# Mutations at an antibody Fv interface with a STAS domain protein

The binder covers a largely helical surface of a STAS domain-containing protein from Sporomusaceae, where tyrosines lie among charged side chains. It is an antibody Fv, numbered sequentially along each chain shown. All structures and binding outcomes here are computed predictions, with no experimental measurement behind them.

Target sequence: MSIWVKADSQQVYINISGDVFTEHIELLQSSLLEHLYYGYRRIVLNMNDVRNFDHNGLAMLRFVRERFAKYGGVIILEDAKGHVGEF

Starting Fv: VH: QVQLQQSGPGLVKPSQTLSLTCAISGDSVSNRSSIWNWIRQSPSRGLEWLGRIFYFSKWNNDYALSVKSRITINPDTSKNQFSLQLNSVTPEDTAVYYCARDSFSGDLYASIWGQGTLVTVSS VL: DIQMTQSPSSLSASVGDRVTITCRASQTISAGLAWYQQKPGKAPKLLIYAADDLASGVPSRFSGSGSGTDFTLTISSLQPEDFATYYCQQDSSRPTFGQGTKVEIK

Modelled complex:
């Protein structure tokens, strides 16, 4: 799993690639939540280059979305391969 | 235990620069899980957040719009401190100034403040 | 900037009373709200974050609720050490604080 981060004054753009297995989920969760606590409220998460996405990864994304929503934030998925169906 | 110890002059003349330092023990100023803030409190404005810095890949800052043209917050990694500089002060800048550490670990959040420093801006 | 308005500005209460303090935002902020306690000569202390999450070491008699524009701090049974000034703070944008609510002994 590789993570690339680009931020501007409005939002954070995150690209993840490769295989996202159970051992990667804690790192990805921490990376996403750090942006919330730094004060960012909008994340565009690009998953188009992900090959495999674990079911535990979906549960993690829903948890992080709930934490963002508490602060008035959003997570927007770019998921052309449909790893995450309904979000 | 994380502790914050503030230092700096308590009296500053109008038009000069207000400078304060916050020394950190029990944490590193470059800890990516910590965010370093300055806040002030006065009878006329109440509590007013001034700005923050944090280390994530590089040093990042965010300043309140009301002071953005006059404020600088800097880390000093060698002394494990961070500082406030507020330029061109007026009596309206008279306040108790606080440094504060906001921290996170997973979904847990904490906020620890320094003891406060009264800074009077007067001729 | 988002203005935070607390109500009441002050109140008098007895030990054992249930105390309710409200905070209203000038626009919707969801639940990105914290509550602080401040005693004279001391720095503010975090009680509640994210509207309803209790900070570490804070007694369970403190609770928070609300979302959007209306938020509440509740002290279920007031103790002698709870006489202080309480502030709300939003961090849905650049942080701003309410003007404070002073809780005094009756």
């Amino acid at each position: 799993m590789s993570i690339w981060v680009k931020a501007d004054s409005q939002q954070v753009y995150i690209n993840i690639s490769g295989d996202v297995f159970t051992e990667h989920i804690e790192l990805l969760q921490s990376s996403l939540l750090e942006h919330l606590y730094y004060g960012y409220r909008r994340i565009v998460l690009n998953m188009n280059d992900v090959r495999n996405f674990d079911h535990n990864g979906l549960a993690m994304l829903r948890f992080v979305r709930e934490r963002f929503a508490k602060y008035g934030g959003v997570i927007i998925l770019e998921d052309a391969k449909g790893h995450v169906g309904e979000f | 235990q994380v502790q914050l110890q503030q230092s700096g002059p308590g009296l500053v003349k109008p038009s000069q620069t207000l400078s304060l330092t916050c020394a950190i023990s029990g944490d590193s100023v470059s800890n990516r899980s910590s965010i370093w803030n300055w806040i002030r409190q006065s009878p006329s404005r109440g509590l007013e957040w001034l700005g923050r810095i944090f280390y994530f890949s590089k040093w990042n800052n965010d300043y309140a719009l009301s002071v953005k043209s006059r404020i600088t917050i800097n880390p000093d990694t060698s002394k494990n401190q961070f500082s406030l500089q507020l330029n061109s002060v007026t009596p309206e800048d008279t306040a108790v100034y606080y440094c504060a550490r906001d921290s996170f670990s997973g979904d847990l959040y904490a906020s620890i403040w320094g003891q406060g420093t009264l800074v009077t801006v007067s001729s | 900037d988002i203005q935070m308005t607390q109500s009441p500005s002050s109140l008098s209460a007895s030990v054992g009373d249930r105390v309710t303090i409200t905070c209203r935002a000038s626009q919707t902020i969801s639940a990105g709200l914290a509550w602080y306690q401040q005693k004279p000569g001391k720095a503010p202390k975090l009680l509640i974050y994210a509207a309803d999450d209790l900070a570490s070491g804070v007694p369970s008699r403190f609770s928070g609720s609300g979302s959007g524009t209306d938020f509440t701090l509740t002290i279920s049974s007031l103790q002698p050490e709870d006489f202080a000034t309480y502030y709300c703070q939003q961090d849905s944008s650049r942080p701003t604080f309410g003007q404070g609510t002073k809780v005094e002994i009756k």

At the outset, the heavy-chain loops mainly cover target E34, H35, Y37 and Y38, while the light-chain loops meet target R41, R67, K70 and Y71. Each variant is made from, and compared with, the best design so far, called the parent sequence.

## 1. CDR-H3 and the light-chain framework

Heavy-chain F104->V, D107->Y and Y109->S accompany light-chain Y49->I. In the parent, F104 and Y109 rest against target Y37, D107 meets target F63, and Y49 grazes target R67. The set is predicted to weaken binding. No reliable pose emerges, so the loss of two rings beside target Y37 is only a plausible cause.

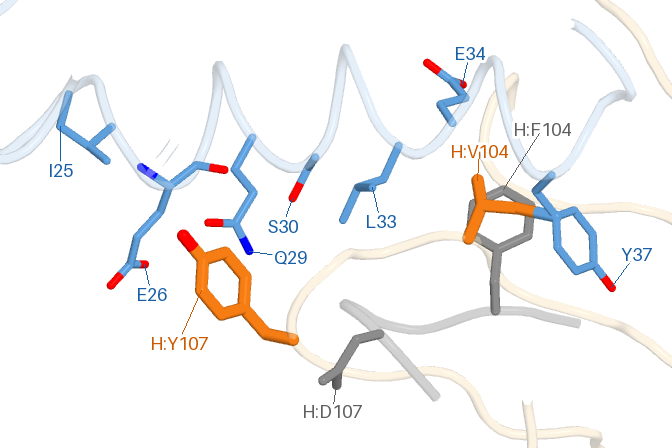
Heavy-chain F104->V and D107->Y near target L33, E34 and Y37, with old side chains gray, new ones orange and target residues blue. These views use one predicted model apiece and draw its polar contacts as dashes; some don't hold up in repeat predictions, and the text doesn't count them.

## 2. Light-chain position 30

Light-chain S30->F replaces a serine that only brushes target A69, K70 and G72. The prediction is an improvement on the parent sequence, and the mutation is carried forward. F30 lies against target Y71 and G72, probably covering surface that serine cannot reach. Light-chain A50 also gains packing and a backbone hydrogen bond with target K70, and heavy-chain F56 reaches target V5.

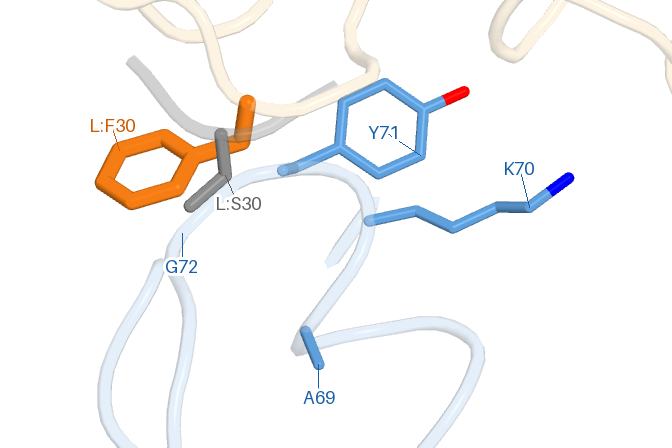
Light-chain S30->F beside target K70, Y71 and G72.

## 3. CDR-H3 and CDR-L3

This variant combines heavy-chain F104->E and G106->T with light-chain S92->R. Beforehand, F104 contacts target E34, Y37 and Y38, G106 skims target Q29, S30 and L33, and the S92 backbone hydrogen-bonds to target R41. Per the model, the set probably lowers affinity sharply. The variant cannot be placed with confidence, but repulsion may contribute: glutamate arrives near target E34, and arginine near target R41.

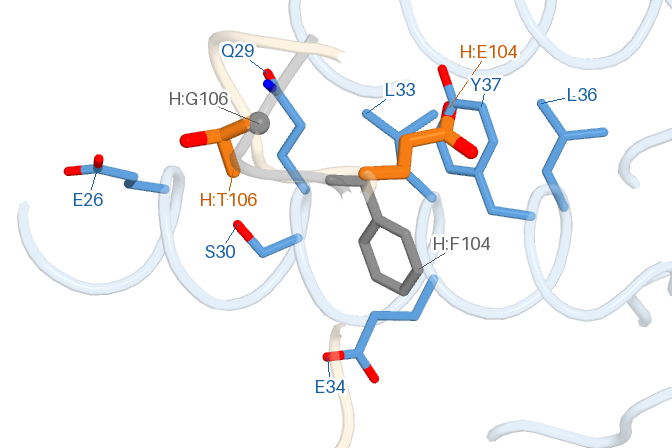
Heavy-chain F104->E and G106->T, laid onto the parent's pose, near target S30, L33, E34 and Y37.

## 4. CDR-H2, CDR-L1 and CDR-L2

Heavy-chain F56->S joins light-chain F30->T and A50->Y. F56 covers target V5, H35 and Y38, F30 meets target Y71 and G72, and A50 sits against target K70 and Y71. In the computed comparison, this set falls far below the parent sequence. Its pose is uncertain. Removing two packing rings and crowding an alanine site could each be costly.

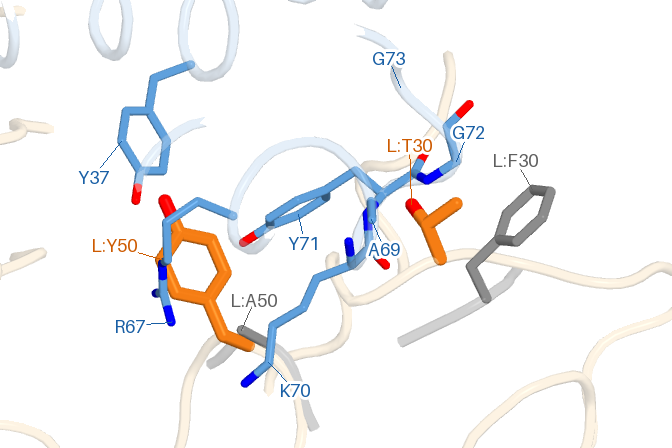
Light-chain F30->T and A50->Y, laid onto the parent's pose, near target K70, Y71 and G72.

## 5. CDR-H1, CDR-H3 and CDR-L1

Heavy-chain S33->F, S34->A and D102->N alter residues without stable target contacts, while light-chain G32->A alters one that shares a backbone-to-backbone hydrogen bond with target K70. The variant is expected to bind more tightly and becomes the parent sequence. Light-chain A32 keeps that bond and adds packing against target Y71. Heavy-chain F33 meets target S30, while A34 and N102 make no lasting contact. Added nonpolar contact may explain the gain, though no mutation is isolated.

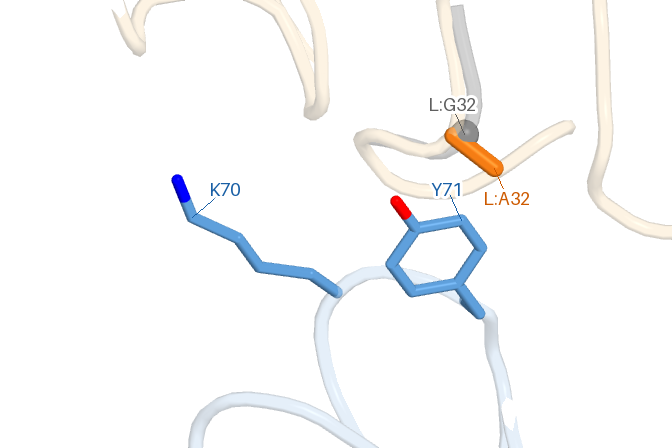
Light-chain G32->A beside target K70 and Y71.

## 6. Heavy-chain positions 31, 106 and 111

The mutations are heavy-chain N31->A, G106->E and S111->D. Of the old residues, only G106 touches the target, lightly, at Q29, S30 and L33. The set improves predicted binding and is retained. A31 grazes target Y38, and neither acidic residue makes a steady contact. A hydrogen bond to target Y38 passes from the backbone of heavy-chain R32 to that of F33, and nearby packing is both gained and lost. These contacts do not clearly explain the improvement.

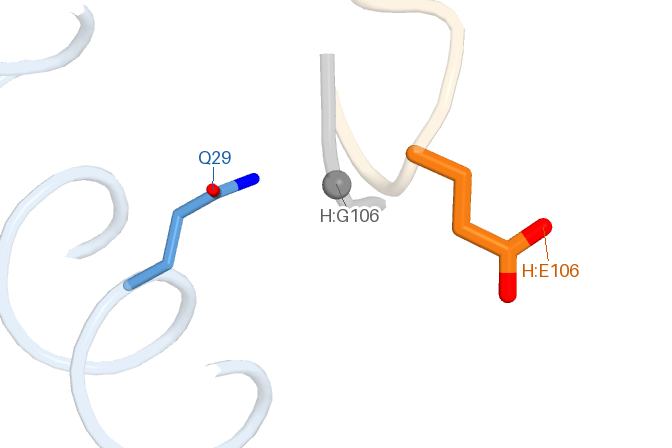
Heavy-chain G106->E near target Q29.

## 7. Heavy-chain position 54

Heavy-chain F54->L replaces a CDR-H2 ring lying against target Y38. The modelled result is a regression from the parent sequence. L54 still contacts target Y38, and heavy-chain I35, N102 and S103 gain contacts with target Y37. The decline despite those gains suggests that a flat ring suits target Y38 better than a branched side chain.

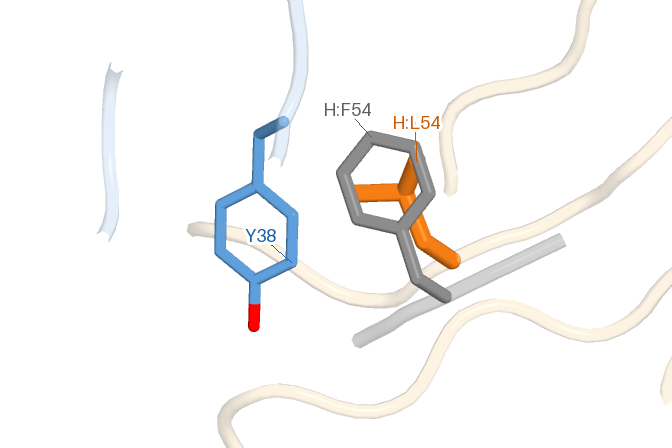
Heavy-chain F54->L beside target Y38.

## 8. Heavy-chain positions 54, 105 and 108

Heavy-chain F54->Y changes the same neighbor of target Y38, while S105->V and L108->Q change CDR-H3 residues lacking stable contacts. Per the model, the set probably boosts affinity, and all three are carried forward. Y54 preserves the ring contact and adds a hydrogen bond to the backbone of target Y38. The backbones of heavy-chain A34 and N102 bond to target Y38 and Y37, respectively. With V105 and Q108 still unengaged, the new hydroxyl is a plausible contributor, but it is not tested alone.

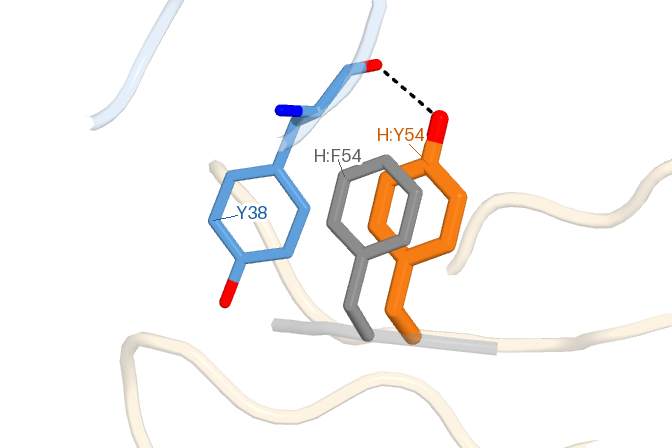
Heavy-chain F54->Y beside target Y38.

## 9. Heavy-chain position 56

Heavy-chain F56->V changes a CDR-H2 residue that contacts target E34, H35, Y38 and Y40. The variant is computed to underperform the parent sequence by a wide margin. V56 reaches only target Y38, and heavy-chain A34 and Y54 lose their hydrogen bonds to that residue. Valine appears too short to span this patch and steady the neighboring contacts.

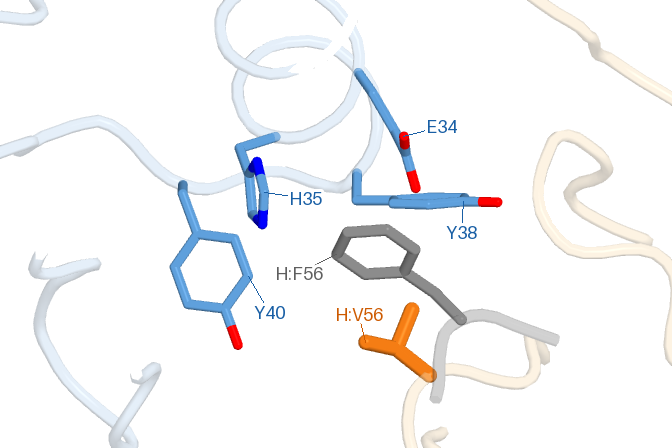
Heavy-chain F56->V with target E34, H35, Y38 and Y40.

## 10. CDR-H2, CDR-H3 and CDR-L2

Heavy-chain Y54->R and D107->Q accompany light-chain D52->L. Y54 packs and hydrogen-bonds with target Y38, D107 skims target Q29, L33 and F63, and D52 forms a salt bridge with target K70. This variant is expected to bind much more loosely. The pose shifts, with R54 bonding to the backbones of target S9 and Y38, while Q107 and L52 hold no steady contact. The lost salt bridge and the rearrangement may outweigh the new bonds.

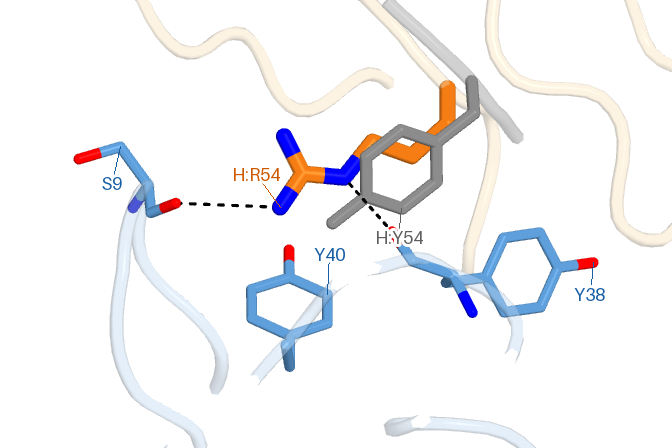
Heavy-chain Y54->R near target S9, Y38 and Y40, with the parent laid onto the new pose.

## 11. Heavy-chain positions 33, 54 and 56

The mutations are heavy-chain F33->I, Y54->F and F56->Y. F33 now rests on target E34 and bonds through its backbone to target Y38, Y54 also bonds to target Y38, and F56 spans target E34, H35, Y38 and Y40. The set weakens predicted binding. I33 preserves its position's contacts, but F54 loses the hydrogen bond. Y56 gains a bond to target H35 while leaving target E34. A hydroxyl may be more useful at position 54 than at 56, although the effects cannot be separated.

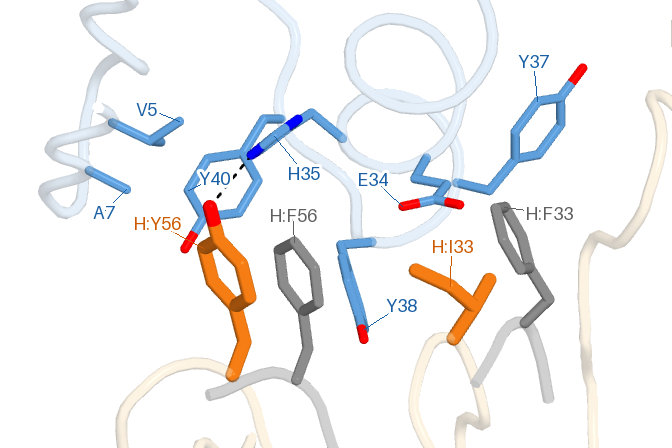
Heavy-chain F56->Y and F33->I near target E34, H35, Y38 and Y40.

## 12. CDR-H2, CDR-L1 and the light-chain framework

Heavy-chain F56->R joins light-chain F30->N and Y49->E. F56 covers the patch around target H35, F30 meets target Y71 and G72, and Y49 brushes target R67 and Y71. The prediction is a large regression from the parent sequence. R56 hydrogen-bonds to target H35, N30 bonds to the backbone of target G72, and E49 pairs with target R67. These polar contacts apparently cannot replace the ring packing lost at target E34, Y40 and Y71.

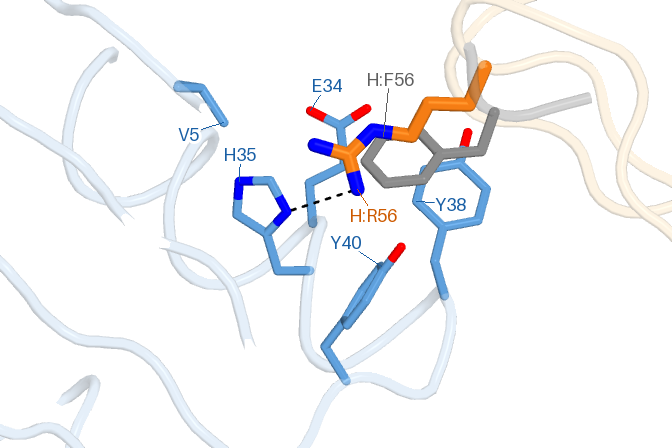
Heavy-chain F56->R near target E34, H35, Y38 and Y40.

## 13. CDR-H3, CDR-L2 and CDR-L3

Heavy-chain S103->R accompanies light-chain D53->N and D91->S. The S103 backbone bonds to target Y37, D53 forms salt bridges with target R67 and K70, and D91 lightly touches target R41 and Y71. Per the model, affinity probably drops steeply. All three new residues make only glancing contact, although heavy-chain E106 now pairs with target K70. Removing two acids and adding an arginine likely suits this basic region poorly.

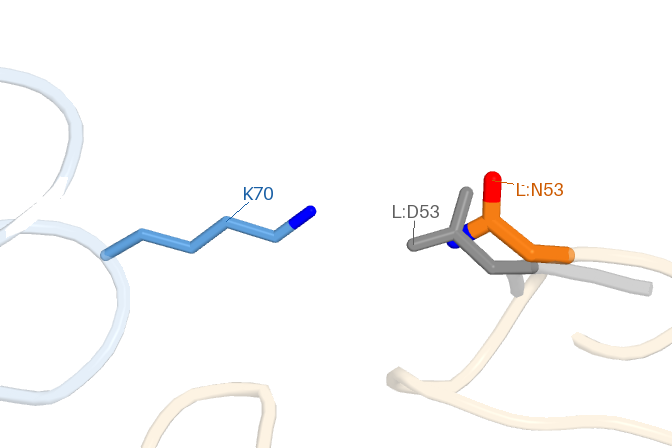
Light-chain D53->N near target K70, with the parent laid onto the new pose.

## 14. Heavy-chain positions 33, 103 and 104

This variant carries heavy-chain F33->R, S103->G and F104->E. F33 contacts target E34 and Y38, S103 bonds to target Y37, and F104 lies against target L33 and Y37. The set is computed to fall far short of the parent sequence. R33 gains a salt bridge with target E34 and hydrogen bonds with target S30. However, G103 only grazes target Y37, and E104 loses target L33. A charge on this nonpolar patch and a more flexible loop are both possible causes.

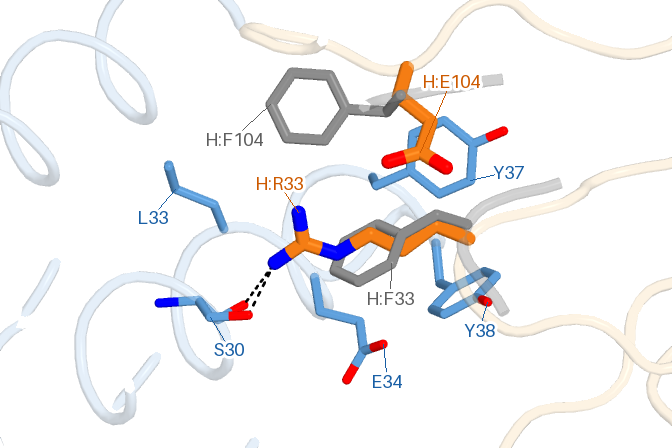
Heavy-chain F33->R and F104->E near target S30, L33, E34 and Y37.

## 15. Heavy-chain position 103

Heavy-chain S103->F changes a residue whose backbone bonds to target Y37. The variant is expected to bind more loosely. That bond persists, but the ring finds no target packing, and heavy-chain N102 loses its side-chain hydrogen bond to target Y37. The added bulk may disturb the loop without offering anything in return.

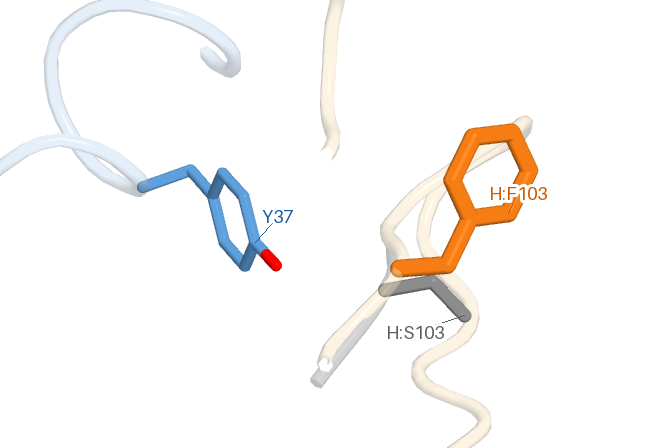
Heavy-chain S103->F beside target Y37.

## 16. Light-chain position 30

Light-chain F30->E replaces the ring against target Y71 and G72. The mutation greatly weakens predicted binding. E30 retains contact with target G72 but loses Y71. Together with the serine, threonine and asparagine results, this suggests that the site favors a large hydrophobic side chain.

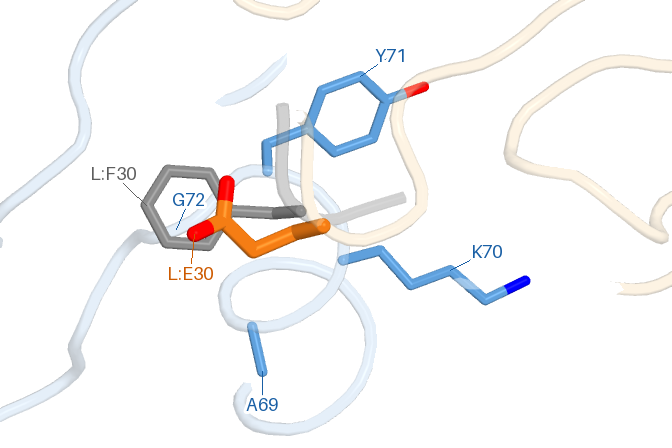
Light-chain F30->E beside target K70, Y71 and G72.

## 17. Light-chain position 91

Light-chain D91->N changes a CDR-L3 residue in slight contact with target R41 and Y71. The modelled outcome is a large regression from the parent sequence. N91 still brushes target R41, while heavy-chain Y109 moves from target Y37 to Y71, and heavy-chain A34 and N102 lose hydrogen bonds. Direct contacts hardly explain so large an effect. Because the two side chains are similar in size, lost attraction to target R41 is a reasonable inference.

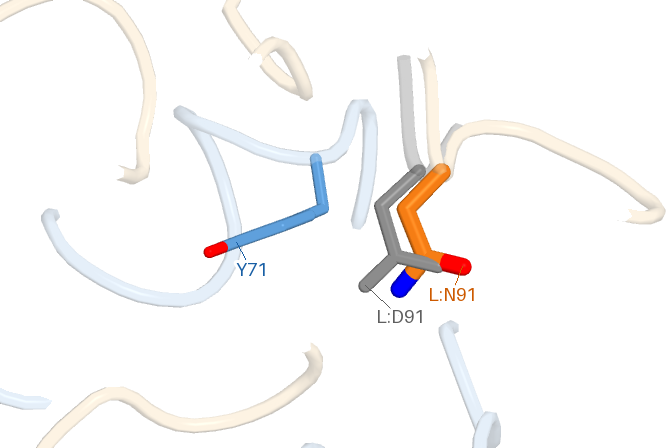
Light-chain D91->N near target Y71.

## The resulting design and what the target favors

Variant 8 is the best design, with predicted binding far better than that of the starting Fv. It carries heavy-chain N31->A, S33->F, S34->A, F54->Y, D102->N, S105->V, G106->E, L108->Q and S111->D, together with light-chain S30->F and G32->A.

Final Fv: VH: QVQLQQSGPGLVKPSQTLSLTCAISGDSVSARFAIWNWIRQSPSRGLEWLGRIYYFSKWNNDYALSVKSRITINPDTSKNQFSLQLNSVTPEDTAVYYCARNSFVEDQYADIWGQGTLVTVSS VL: DIQMTQSPSSLSASVGDRVTITCRASQTIFAALAWYQQKPGKAPKLLIYAADDLASGVPSRFSGSGSGTDFTLTISSLQPEDFATYYCQQDSSRPTFGQGTKVEIK

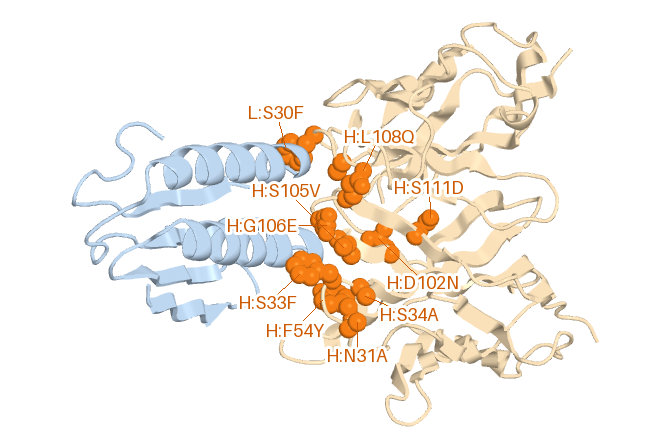
The final complex, with the target pale blue, the binder pale orange and side chains that differ from the start as orange spheres.

The predictions favor aromatic packing around the target's tyrosines. Heavy-chain Y54 and F56 cover target Y38, heavy-chain F104 and Y109 cover target Y37, and heavy-chain I35 touches both. Light-chain F30 meets target Y71, alongside the small light-chain A32 and A50. Single mutations support rings most directly at heavy-chain 54 and 56 and light-chain 30.

The favored design surrounds this packing with polar contacts. The backbones of heavy-chain 33, 34, 102 and 103 hydrogen-bond to target Y38 or Y37, and heavy-chain R32 pairs with target E34. Light-chain D52 and D53 supply acids for target K70, with D53 also reaching target R67. Aspartate is preferred at light-chain 91 despite its slight contact.

The predictions disfavor replacing the interface rings with smaller or charged residues, neutralizing those light-chain acids, and adding bulk at heavy-chain 103. In these variants, new hydrogen bonds and salt bridges do not rescue predicted binding when an interface ring is given up for a charged side chain.